Client: The target is the endoribonuclease HigB, and the binder is a nanobody. Both chains are numbered sequentially.
Target sequence: MIKSFRHKGLKRFYSSGSTAGIQVDHAKKLRMQLAALDTAISVEDMDIPGFRLHPLKGKDKGRWSIWVNGNWRMTFEFRDGNAYILDYEDYH
Starting binder sequence: QVQLAETGGGLVQPGGARTLSCAASESISSFQLMGWYRQAPGKPRELVAEITSSGGKFYGDSLKGRFTISRDNAANTVNLQMNNLAPEDTALYYCNAIRIKGNQLYEYWGQGTQVTVSS

A model of the two together, with the target as the first chain:
Amino acid sequence: MIKSFRHKGLKRFYSSGSTAGIQVDHAKKLRMQLAALDTAISVEDMDIPGFRLHPLKGKDKGRWSIWVNGNWRMTFEFRDGNAYILDYEDYH
Amino acid sequence: QVQLAETGGGLVQPGGARTLSCAASESISSFQLMGWYRQAPGKPRELVAEITSSGGKFYGDSLKGRFTISRDNAANTVNLQMNNLAPEDTALYYCNAIRIKGNQLYEYWGQGTQVTVSS
């Protein structure tokens, strides 16, 4: 289950469907990724073609990244079947 | 083969209401995302509403407040309640479902049901 967000626009999108805080052309991919995170039992359940799941390193060790589009990523912590501190980031 | 069947379309007067229902040939609990899209003639297909297996809901930006999506696991349907219908809501309405199984993503579409709002 998704438990918490860092990114306010992504939280608003998940909670209400508002696209005001996200890029509109990412909306379908983000809905699919959020739906997958909601049902994931382990982080490996997010290893879906086109998501490019990988662990982050350095100061972000313990977090995971999935690819949204272009340089944009969704990042999160995953433990005990739950996703925490979801963020939505432009990795330029 | 997953089959999605839409019902509830038809002719309706402006200001009227209608409920669309999408029945699936398999348990709807097996889909991570189900919802409704619509396409009016000469326009692109657009999101109307989607619902996750956990009950999270998304609506098209211009449609919130008038349309409500719900999941009925006992009836095995996903329903769209449409209120205060206007001629601009005239479209072919499609059921859509996303299944994630074996780390693969599958997408399914129904054949659509026509909703026509007269004059």
């Amino acid at each position: 289950m998704i438990k918490s967000f860092r990114h306010k626009g992504l939280k608003r999108f998940y909670s209400s469907g508002s696209t005001a805080g996200i890029q509109v052309d990412h909306a379908k991919k983000l809905r699919m990724q959020l739906a997958a995170l909601d049902t994931a039992i382990s982080v490996e359940d997010m290893d879906i073609p086109g998501f490019r799941l990988h662990p982050l390193k350095g100061k972000d060790k313990g977090r995971w990244s999935i690819w949204v589009n272009g340089n944009w990523r969704m990042t999160f912590e995953f433990r005990d079947g739950n996703a925490y501190i979801l963020d939505y980031e432009d990795y330029h | 083969q997953v089959q999605l069947a839409e019902t509830g379309g038809g002719l309706v007067q402006p200001g009227g209401a209608r409920t669309l229902s999408c029945a699936a040939s398999e348990s709807i609990s097996s889909f991570q995302l189900m919802g409704w899209y619509r396409q009016a003639p000469g326009k692109p297909r657009e999101l109307v509403a989607e619902i996750t297996s956990s009950g999270g809901k998304f609506y098209g930006d211009s449609l919130k407040g008038r349309f409500t999506i719900s999941r009925d696991n006992a009836a095995n349907t996903v329903n769209l309640q449409m209120n205060n219908l206007a001629p601009e809501d005239t479209a072919l309405y499609y059921c859509n479902a996303i299944r994630i199984k074996g780390n693969q993503l599958y997408e399914y579409w129904g054949q659509g049901t026509q909703v026509t709002v007269s004059s």

Consultant: Every structure and every effect discussed here is computed, not measured: each verdict rests on how a structure prediction model scores the interface.

Client: Claim: the I98L variant is a better binder than the running best, which at this first step is the starting design. I98 is in CDR3. Agree or disagree?

Consultant: Disagree; it is predicted to bind worse. I98 has no lasting contact with the target, whereas L98 reaches target M32. Elsewhere, the binder's E50 no longer lies against target R31, though its salt bridge there remains, and N103 loses its H-bond to the backbone of target E44. One plausible reading is that the new greasy contact doesn't repay those losses. The starting design remains the running best.

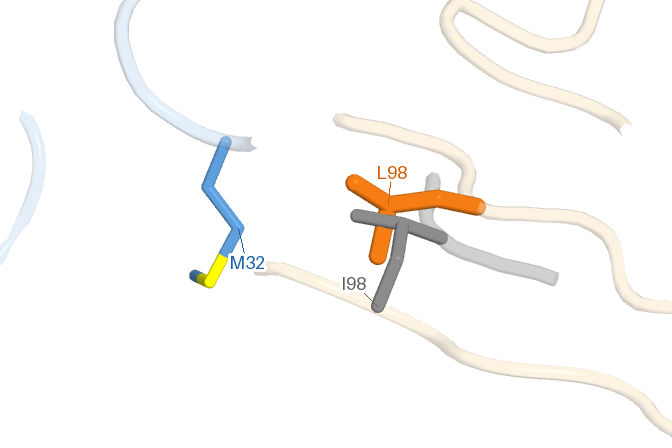
Close-up of I98L, with the old side chain in gray, the new one in orange and target residue M32 in blue. Each close-up shows one of several predicted models, with close polar atoms joined by dashes; the text goes by what most predictions agree on, which may be fewer bonds.

Client: How would binding to the target shift if the binder took on Q104M, also in CDR3?

Consultant: It would probably not shift. Q104 only grazes target P49, in a loop, while M104 rests firmly against it. Methionine is the more hydrophobic side chain and suits a proline, but the extra contact brings no predicted gain, perhaps because it lies at a spot that matters little. The running best keeps Q104.

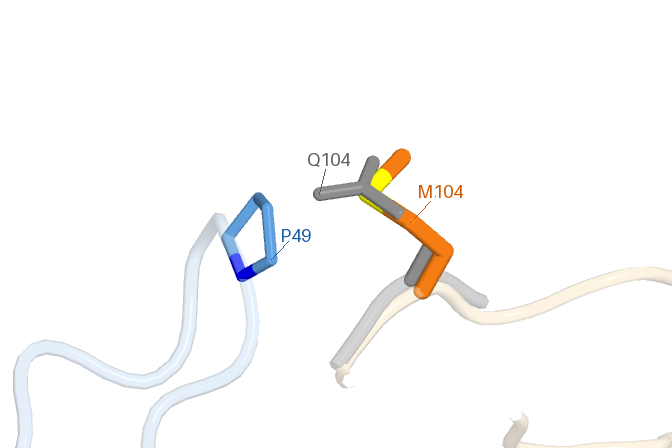
Close-up of Q104M, with target residue P49 drawn.

Client: My supervisor asked me to check this, so I would be grateful for your help: is the E50D version of the binder a better binder than the running best? E50 is in CDR2.

Consultant: No, they're predicted to be on par. E50 both lies against target R31 and forms a salt bridge with it. D50 is one carbon shorter; it keeps the salt bridge but loses the broader contact. N103's H-bonds to the backbone of target E44 and D47 also disappear from the model, so the level result isn't fully explained by the contacts. Keeping the negative charge opposite R31 may be what holds it steady. E50 stays.

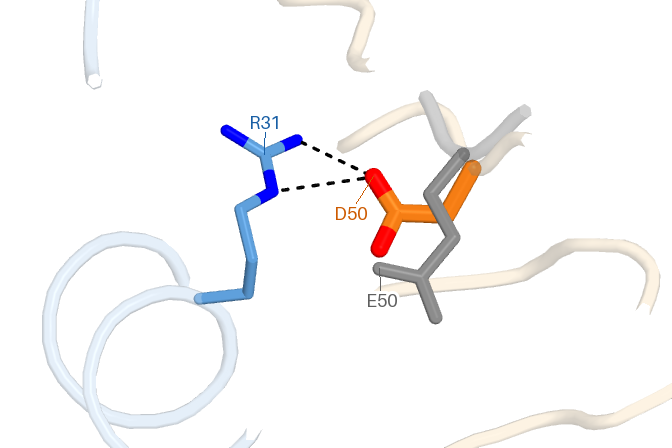
Close-up of E50D, with target residue R31 drawn.

Client: Would G56V be considered an affinity-maturing change? G56 is in CDR2 as well.

Consultant: Yes, it is predicted to mature affinity, and by a large margin. G56 has no side chain and makes no lasting contact with the target. V56 lies against the ring of target Y14, on a helix. The likely reason is simple: a small hydrophobic side chain now covers an aromatic surface that glycine leaves bare. G56V is carried forward, so the running best is now the starting design plus this mutation.

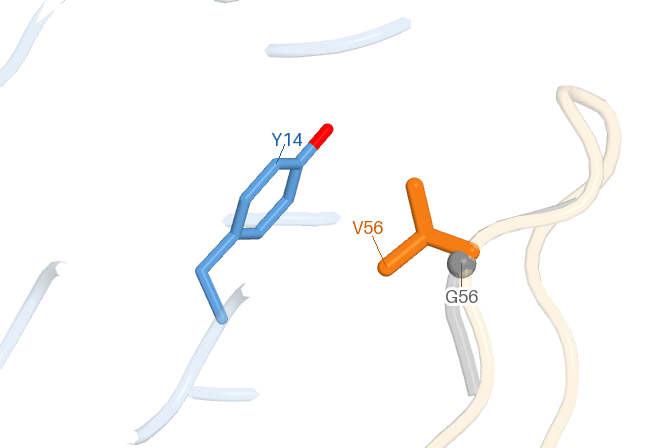
Close-up of G56V, with target residue Y14 drawn.

Client: If we introduced L33Y in CDR1, should we expect the binder to improve?

Consultant: No, expect a decline. L33 nestles against R31, M32 and A35 on a target helix. Y33 still meets R31 and M32 but loses A35. Around it, Q32 lets go of target T39, L47 of R31, and S54 gives up its H-bond to D38, while V56 and F58 pick up contacts with S15, S16 and G17. Tyrosine is bulkier and more polar than leucine, which may be hard to fit here. L33 stays.

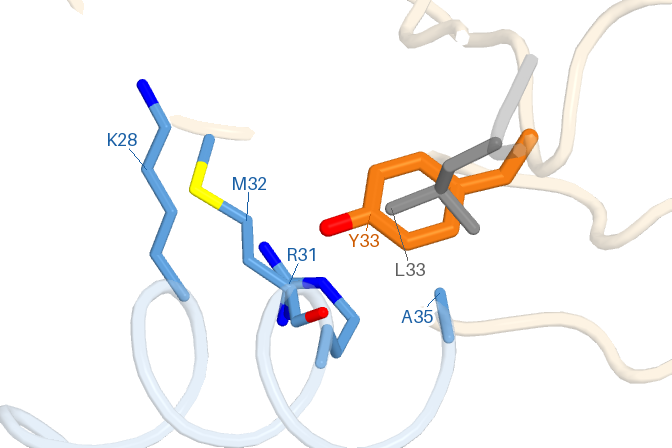
Close-up of L33Y, with target residues K28, R31, M32 and A35 drawn.

Client: Say whether N103E hurts or helps the binder's binding to the target. N103 is in CDR3.

Consultant: It hurts, and the predicted drop is large. The side chain of N103 H-bonds to the backbone of target E44 and D47. E103 makes neither bond, and its negative charge sits close to D47, which is negative too. Repulsion between like charges, on top of the lost H-bonds, probably accounts for the drop. N103 stays in the running best.

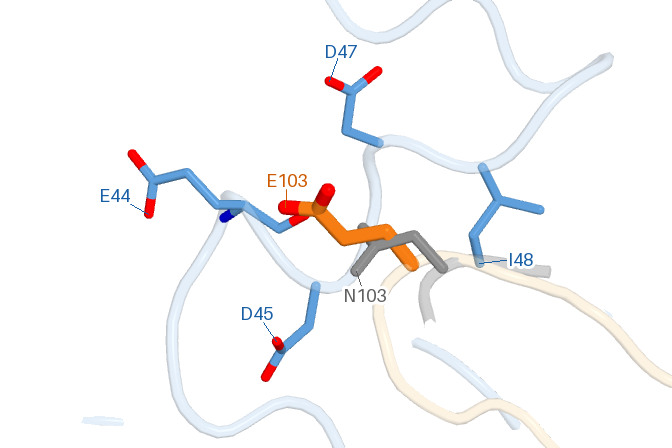
Close-up of N103E, with target residues E44, D45, D47 and I48 drawn.

Client: Claim: the F58L variant is a better binder than the running best. Agree or disagree? F58 is in CDR2.

Consultant: Disagree; it's predicted to be about equal. F58 touches target F13 and R31, and L58 keeps only F13. S54 also loses its H-bond to D38, while V56, I100 and N103 gain contacts with S15, A35 and D45. Leucine is smaller and lacks the ring, but it is still hydrophobic, which may be enough beside F13. The running best retains F58.

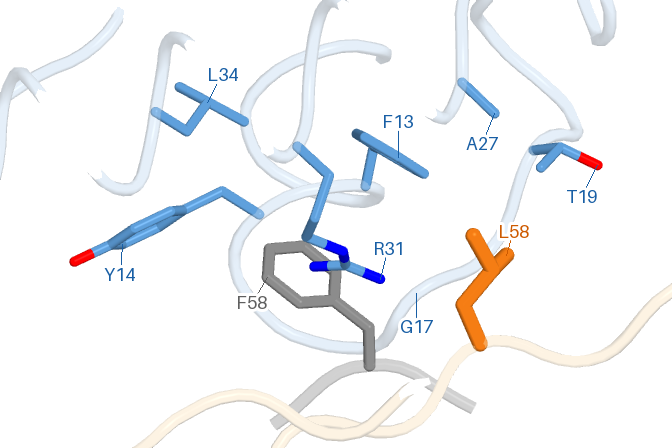
Close-up of F58L, with target residues F13, Y14, G17, T19, A27, R31 and L34 drawn.

Client: How would binding to the target shift if the binder took on S54E, in CDR2?

Consultant: It would probably not shift. S54 makes an H-bond to target D38. E54 is longer and lies against both M1 and D38, but the H-bond is gone. The added reach may be offset by placing a negative side chain beside a negative residue. S54 stays for now.

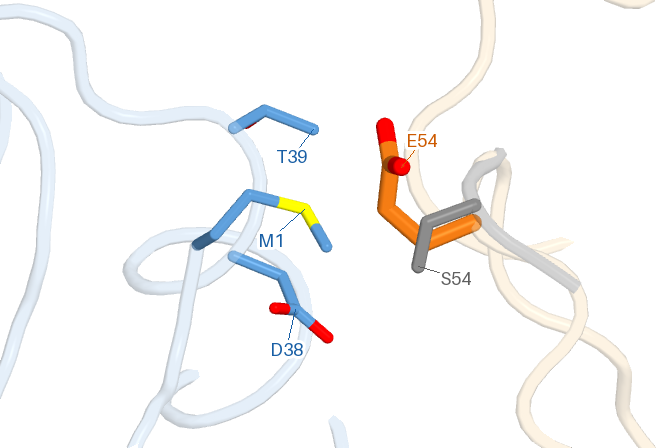
Close-up of S54E, with target residues M1, D38 and T39 drawn.

Client: My supervisor asked me to check this, so I would be grateful for your help: is the N103M version of the binder a better binder than the running best?

Consultant: No, it's predicted to be a poorer binder. M103 rests against target D47 but can't replace the H-bonds that N103's side chain makes to the backbone of E44 and D47. Nearby, Q104 also loses its contact with P49. Methionine has no charge to repel D47, so the missing H-bonds are the likelier cause here. N103 stays.

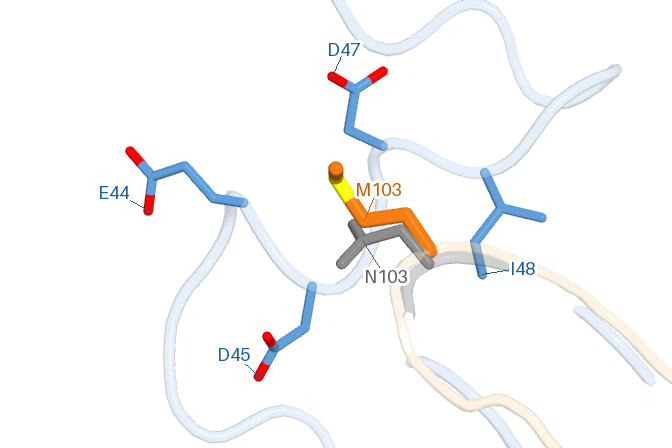
Close-up of N103M, with target residues E44, D45, D47 and I48 drawn.

Client: Would S54R be considered an affinity-maturing change?

Consultant: Yes, it is predicted to mature affinity, by a plain margin. Where S54 makes a single H-bond to target D38, R54 lies against M1 and D38, and its side chain H-bonds to the backbone of D38. A long, positive side chain probably suits this negative residue better than a short neutral one. The running best now carries G56V + S54R.

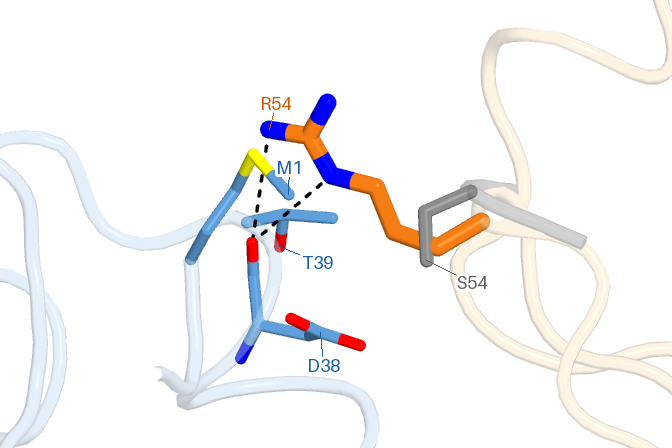
Close-up of S54R, with target residues M1, D38 and T39 drawn.

Client: If we introduced F58M, should we expect the binder to improve?

Consultant: No, expect a decline. F58 touches target F13 and R31; M58 keeps F13, swaps R31 for G17 and A27, and loses the aromatic ring. Y37 also drops its H-bond to R31, and Q32 and T52 both come away from A35. The weakened hold around R31 and A35 may be to blame, though the contacts don't show clearly why methionine should fare worse than leucine did. F58 stays.

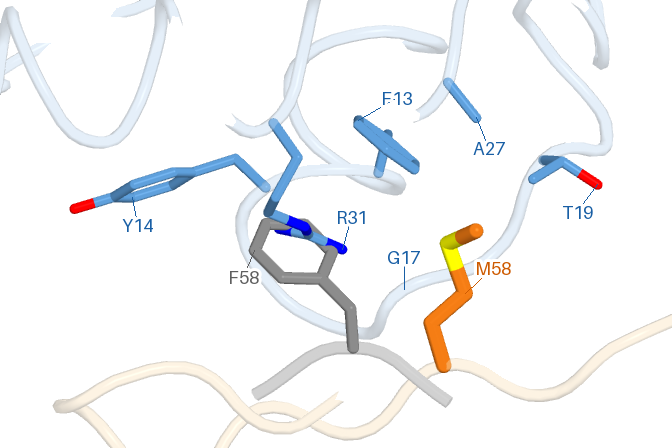
Close-up of F58M, with target residues F13, Y14, G17, T19, A27 and R31 drawn.

Client: Say whether L33F hurts or helps the binder's binding to the target.

Consultant: It hurts, with a large predicted loss. Locally this looks odd: L33 meets target R31 and M32, and F33 meets both plus A35. But R54 loses its H-bond to the backbone of D38, E50 no longer lies against R31, and T52 leaves A35. The bulkier ring may be fitting in at its neighbors' expense. L33 stays in the running best.

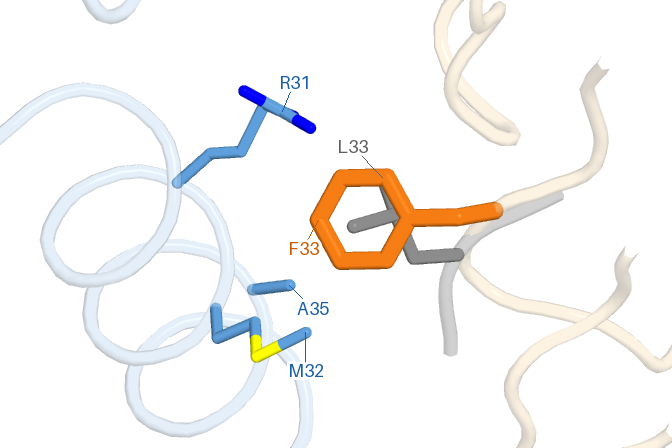
Close-up of L33F, with target residues R31, M32 and A35 drawn.

Client: Claim: the L105V variant is a better binder than the running best. Agree or disagree? L105 is in CDR3.

Consultant: Disagree; it is predicted to bind worse. L105 sits against target M32, and so does V105, with I98 now joining in. Q32, however, loses its contacts with A35 and T39. Valine is shorter than leucine and probably fills the space beside M32 less well. L105 stays.

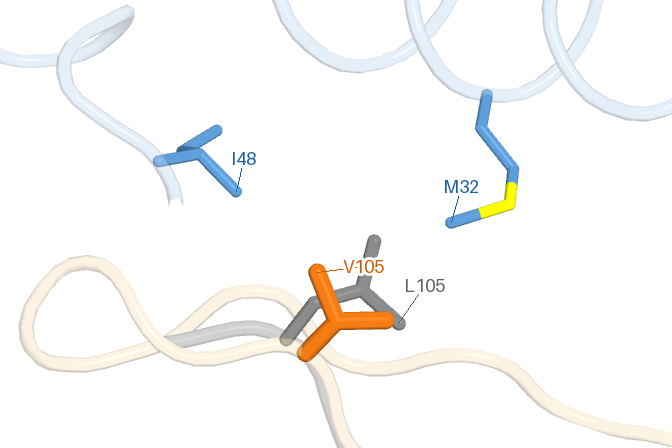
Close-up of L105V, with target residues M32 and I48 drawn.

Client: How would binding to the target shift if the binder took on I100V, again in CDR3?

Consultant: It would probably not shift. I100 bridges target A36 and I48; V100, one carbon smaller, keeps I48 and loses A36. Both side chains are branched and hydrophobic, so the contact with I48 may be enough to hold the prediction level. I100 stays.

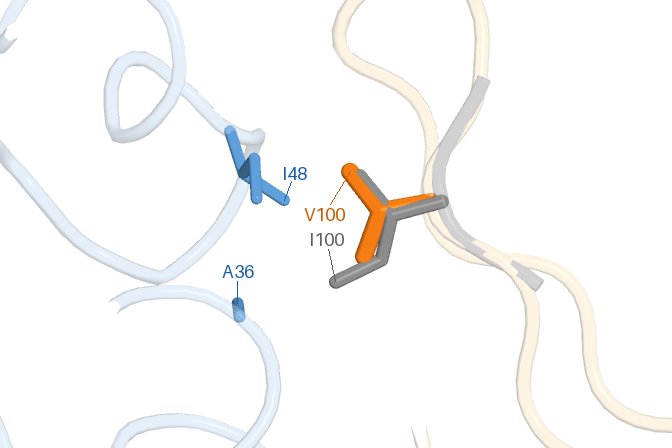
Close-up of I100V, with target residues A36 and I48 drawn.

Client: My supervisor asked me to check this, so I would be grateful for your help: is the F58Q version of the binder a better binder than the running best?

Consultant: No, it's predicted to be a poorer binder. Q58 still touches target F13 and trades F58's contact with R31 for an H-bond to it. R54 even gains a salt bridge with D38, yet Q32 and T52 lose A35. A polar side chain is probably a poor partner for F13, and the new polar bonds don't make up for it. F58 stays.

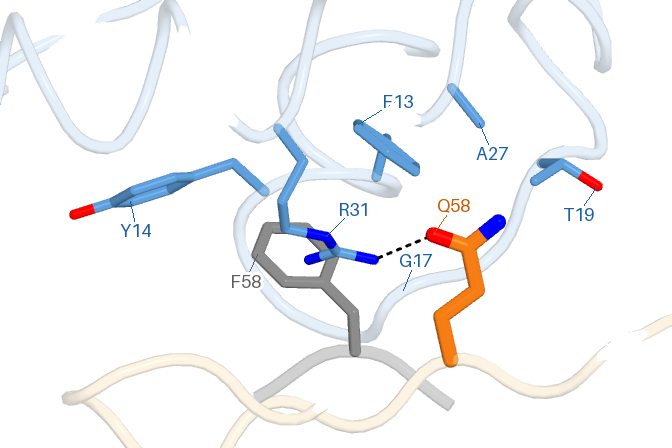
Close-up of F58Q, with target residues F13, Y14, G17, T19, A27 and R31 drawn.

Client: Would E50W be considered an affinity-maturing change?

Consultant: No, it is predicted to erode affinity, and severely. W50 still lies against target R31, but the salt bridge that E50 makes is gone. The whole binder also settles differently on the target, with L33 leaving M32, and Q32 and T52 leaving A35. Losing the negative charge and adding so much bulk are both likely contributors. E50 stays.

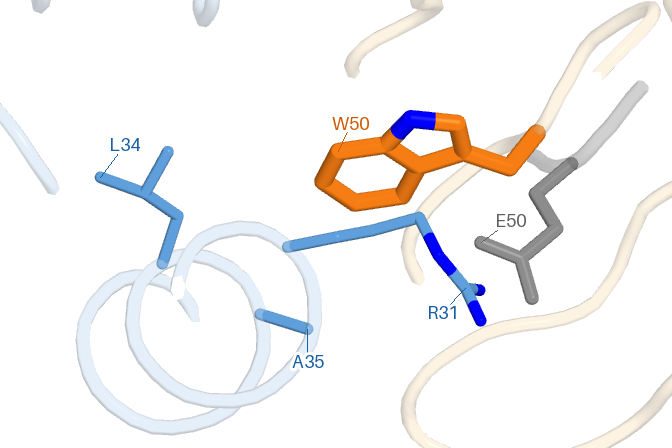
Close-up of E50W, with target residues R31, L34 and A35 drawn.

Client: If we introduced V56T, should we expect the binder to improve?

Consultant: No, expect a decline. T56 is close to valine in size, still lies against target Y14, and adds H-bonds to Y14 and D38. Even so, it is predicted to do worse. Threonine's hydroxyl makes it more polar, which may suit the face of Y14 less well; the contacts alone would not have suggested a loss. V56 stays.

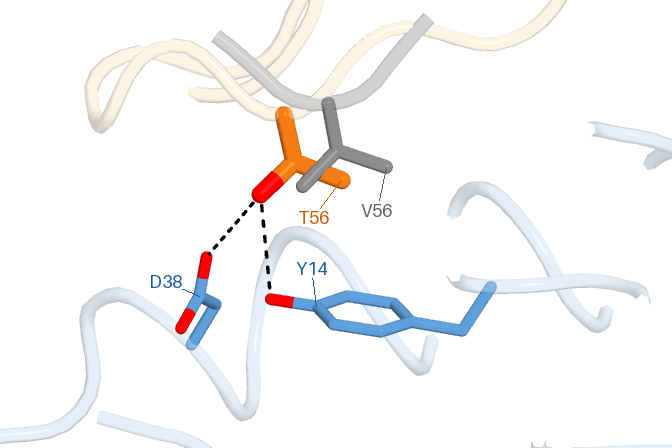
Close-up of V56T, with target residues Y14 and D38 drawn.

Client: Which design stands at the end?

Consultant: The starting design with G56V + S54R, predicted to be far better than the start.
Final binder sequence: QVQLAETGGGLVQPGGARTLSCAASESISSFQLMGWYRQAPGKPRELVAEITSRGVKFYGDSLKGRFTISRDNAANTVNLQMNNLAPEDTALYYCNAIRIKGNQLYEYWGQGTQVTVSS

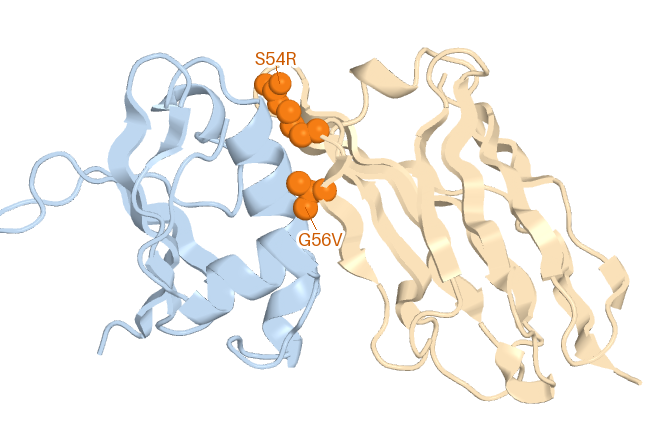
The whole final complex, with the target in pale blue, the binder in pale orange and the side chains that differ from the start as orange spheres.

Client: So what does this target want from a binder?

Consultant: The predictions favor a hydrophobic center with well-placed polar contacts around it. At 33, facing R31 and M32, they favor leucine; both larger aromatics lose ground. At 105, leucine is preferred to valine against M32, while at 100 either isoleucine or valine serves beside I48. At 58, near F13, phenylalanine and leucine come out level, and methionine and glutamine fall behind.

Position 56 wants a small hydrophobic side chain against Y14: valine far outdoes glycine and also beats threonine. Position 54 favors a long, positive side chain beside D38; glutamate there gains nothing over serine.

Position 50 needs a negative charge for R31, and aspartate serves about as well as glutamate. Position 103 needs asparagine, whose side chain H-bonds to the backbone of E44 and D47; methionine loses those bonds, and glutamate also brings a like charge near D47.

What to avoid, then, is bulk at 33 and 50, negative charge at 103, and the assumption that more contacts mean better binding: I98L, L33F and V56T all gain contacts at the mutated position and are still predicted to bind worse.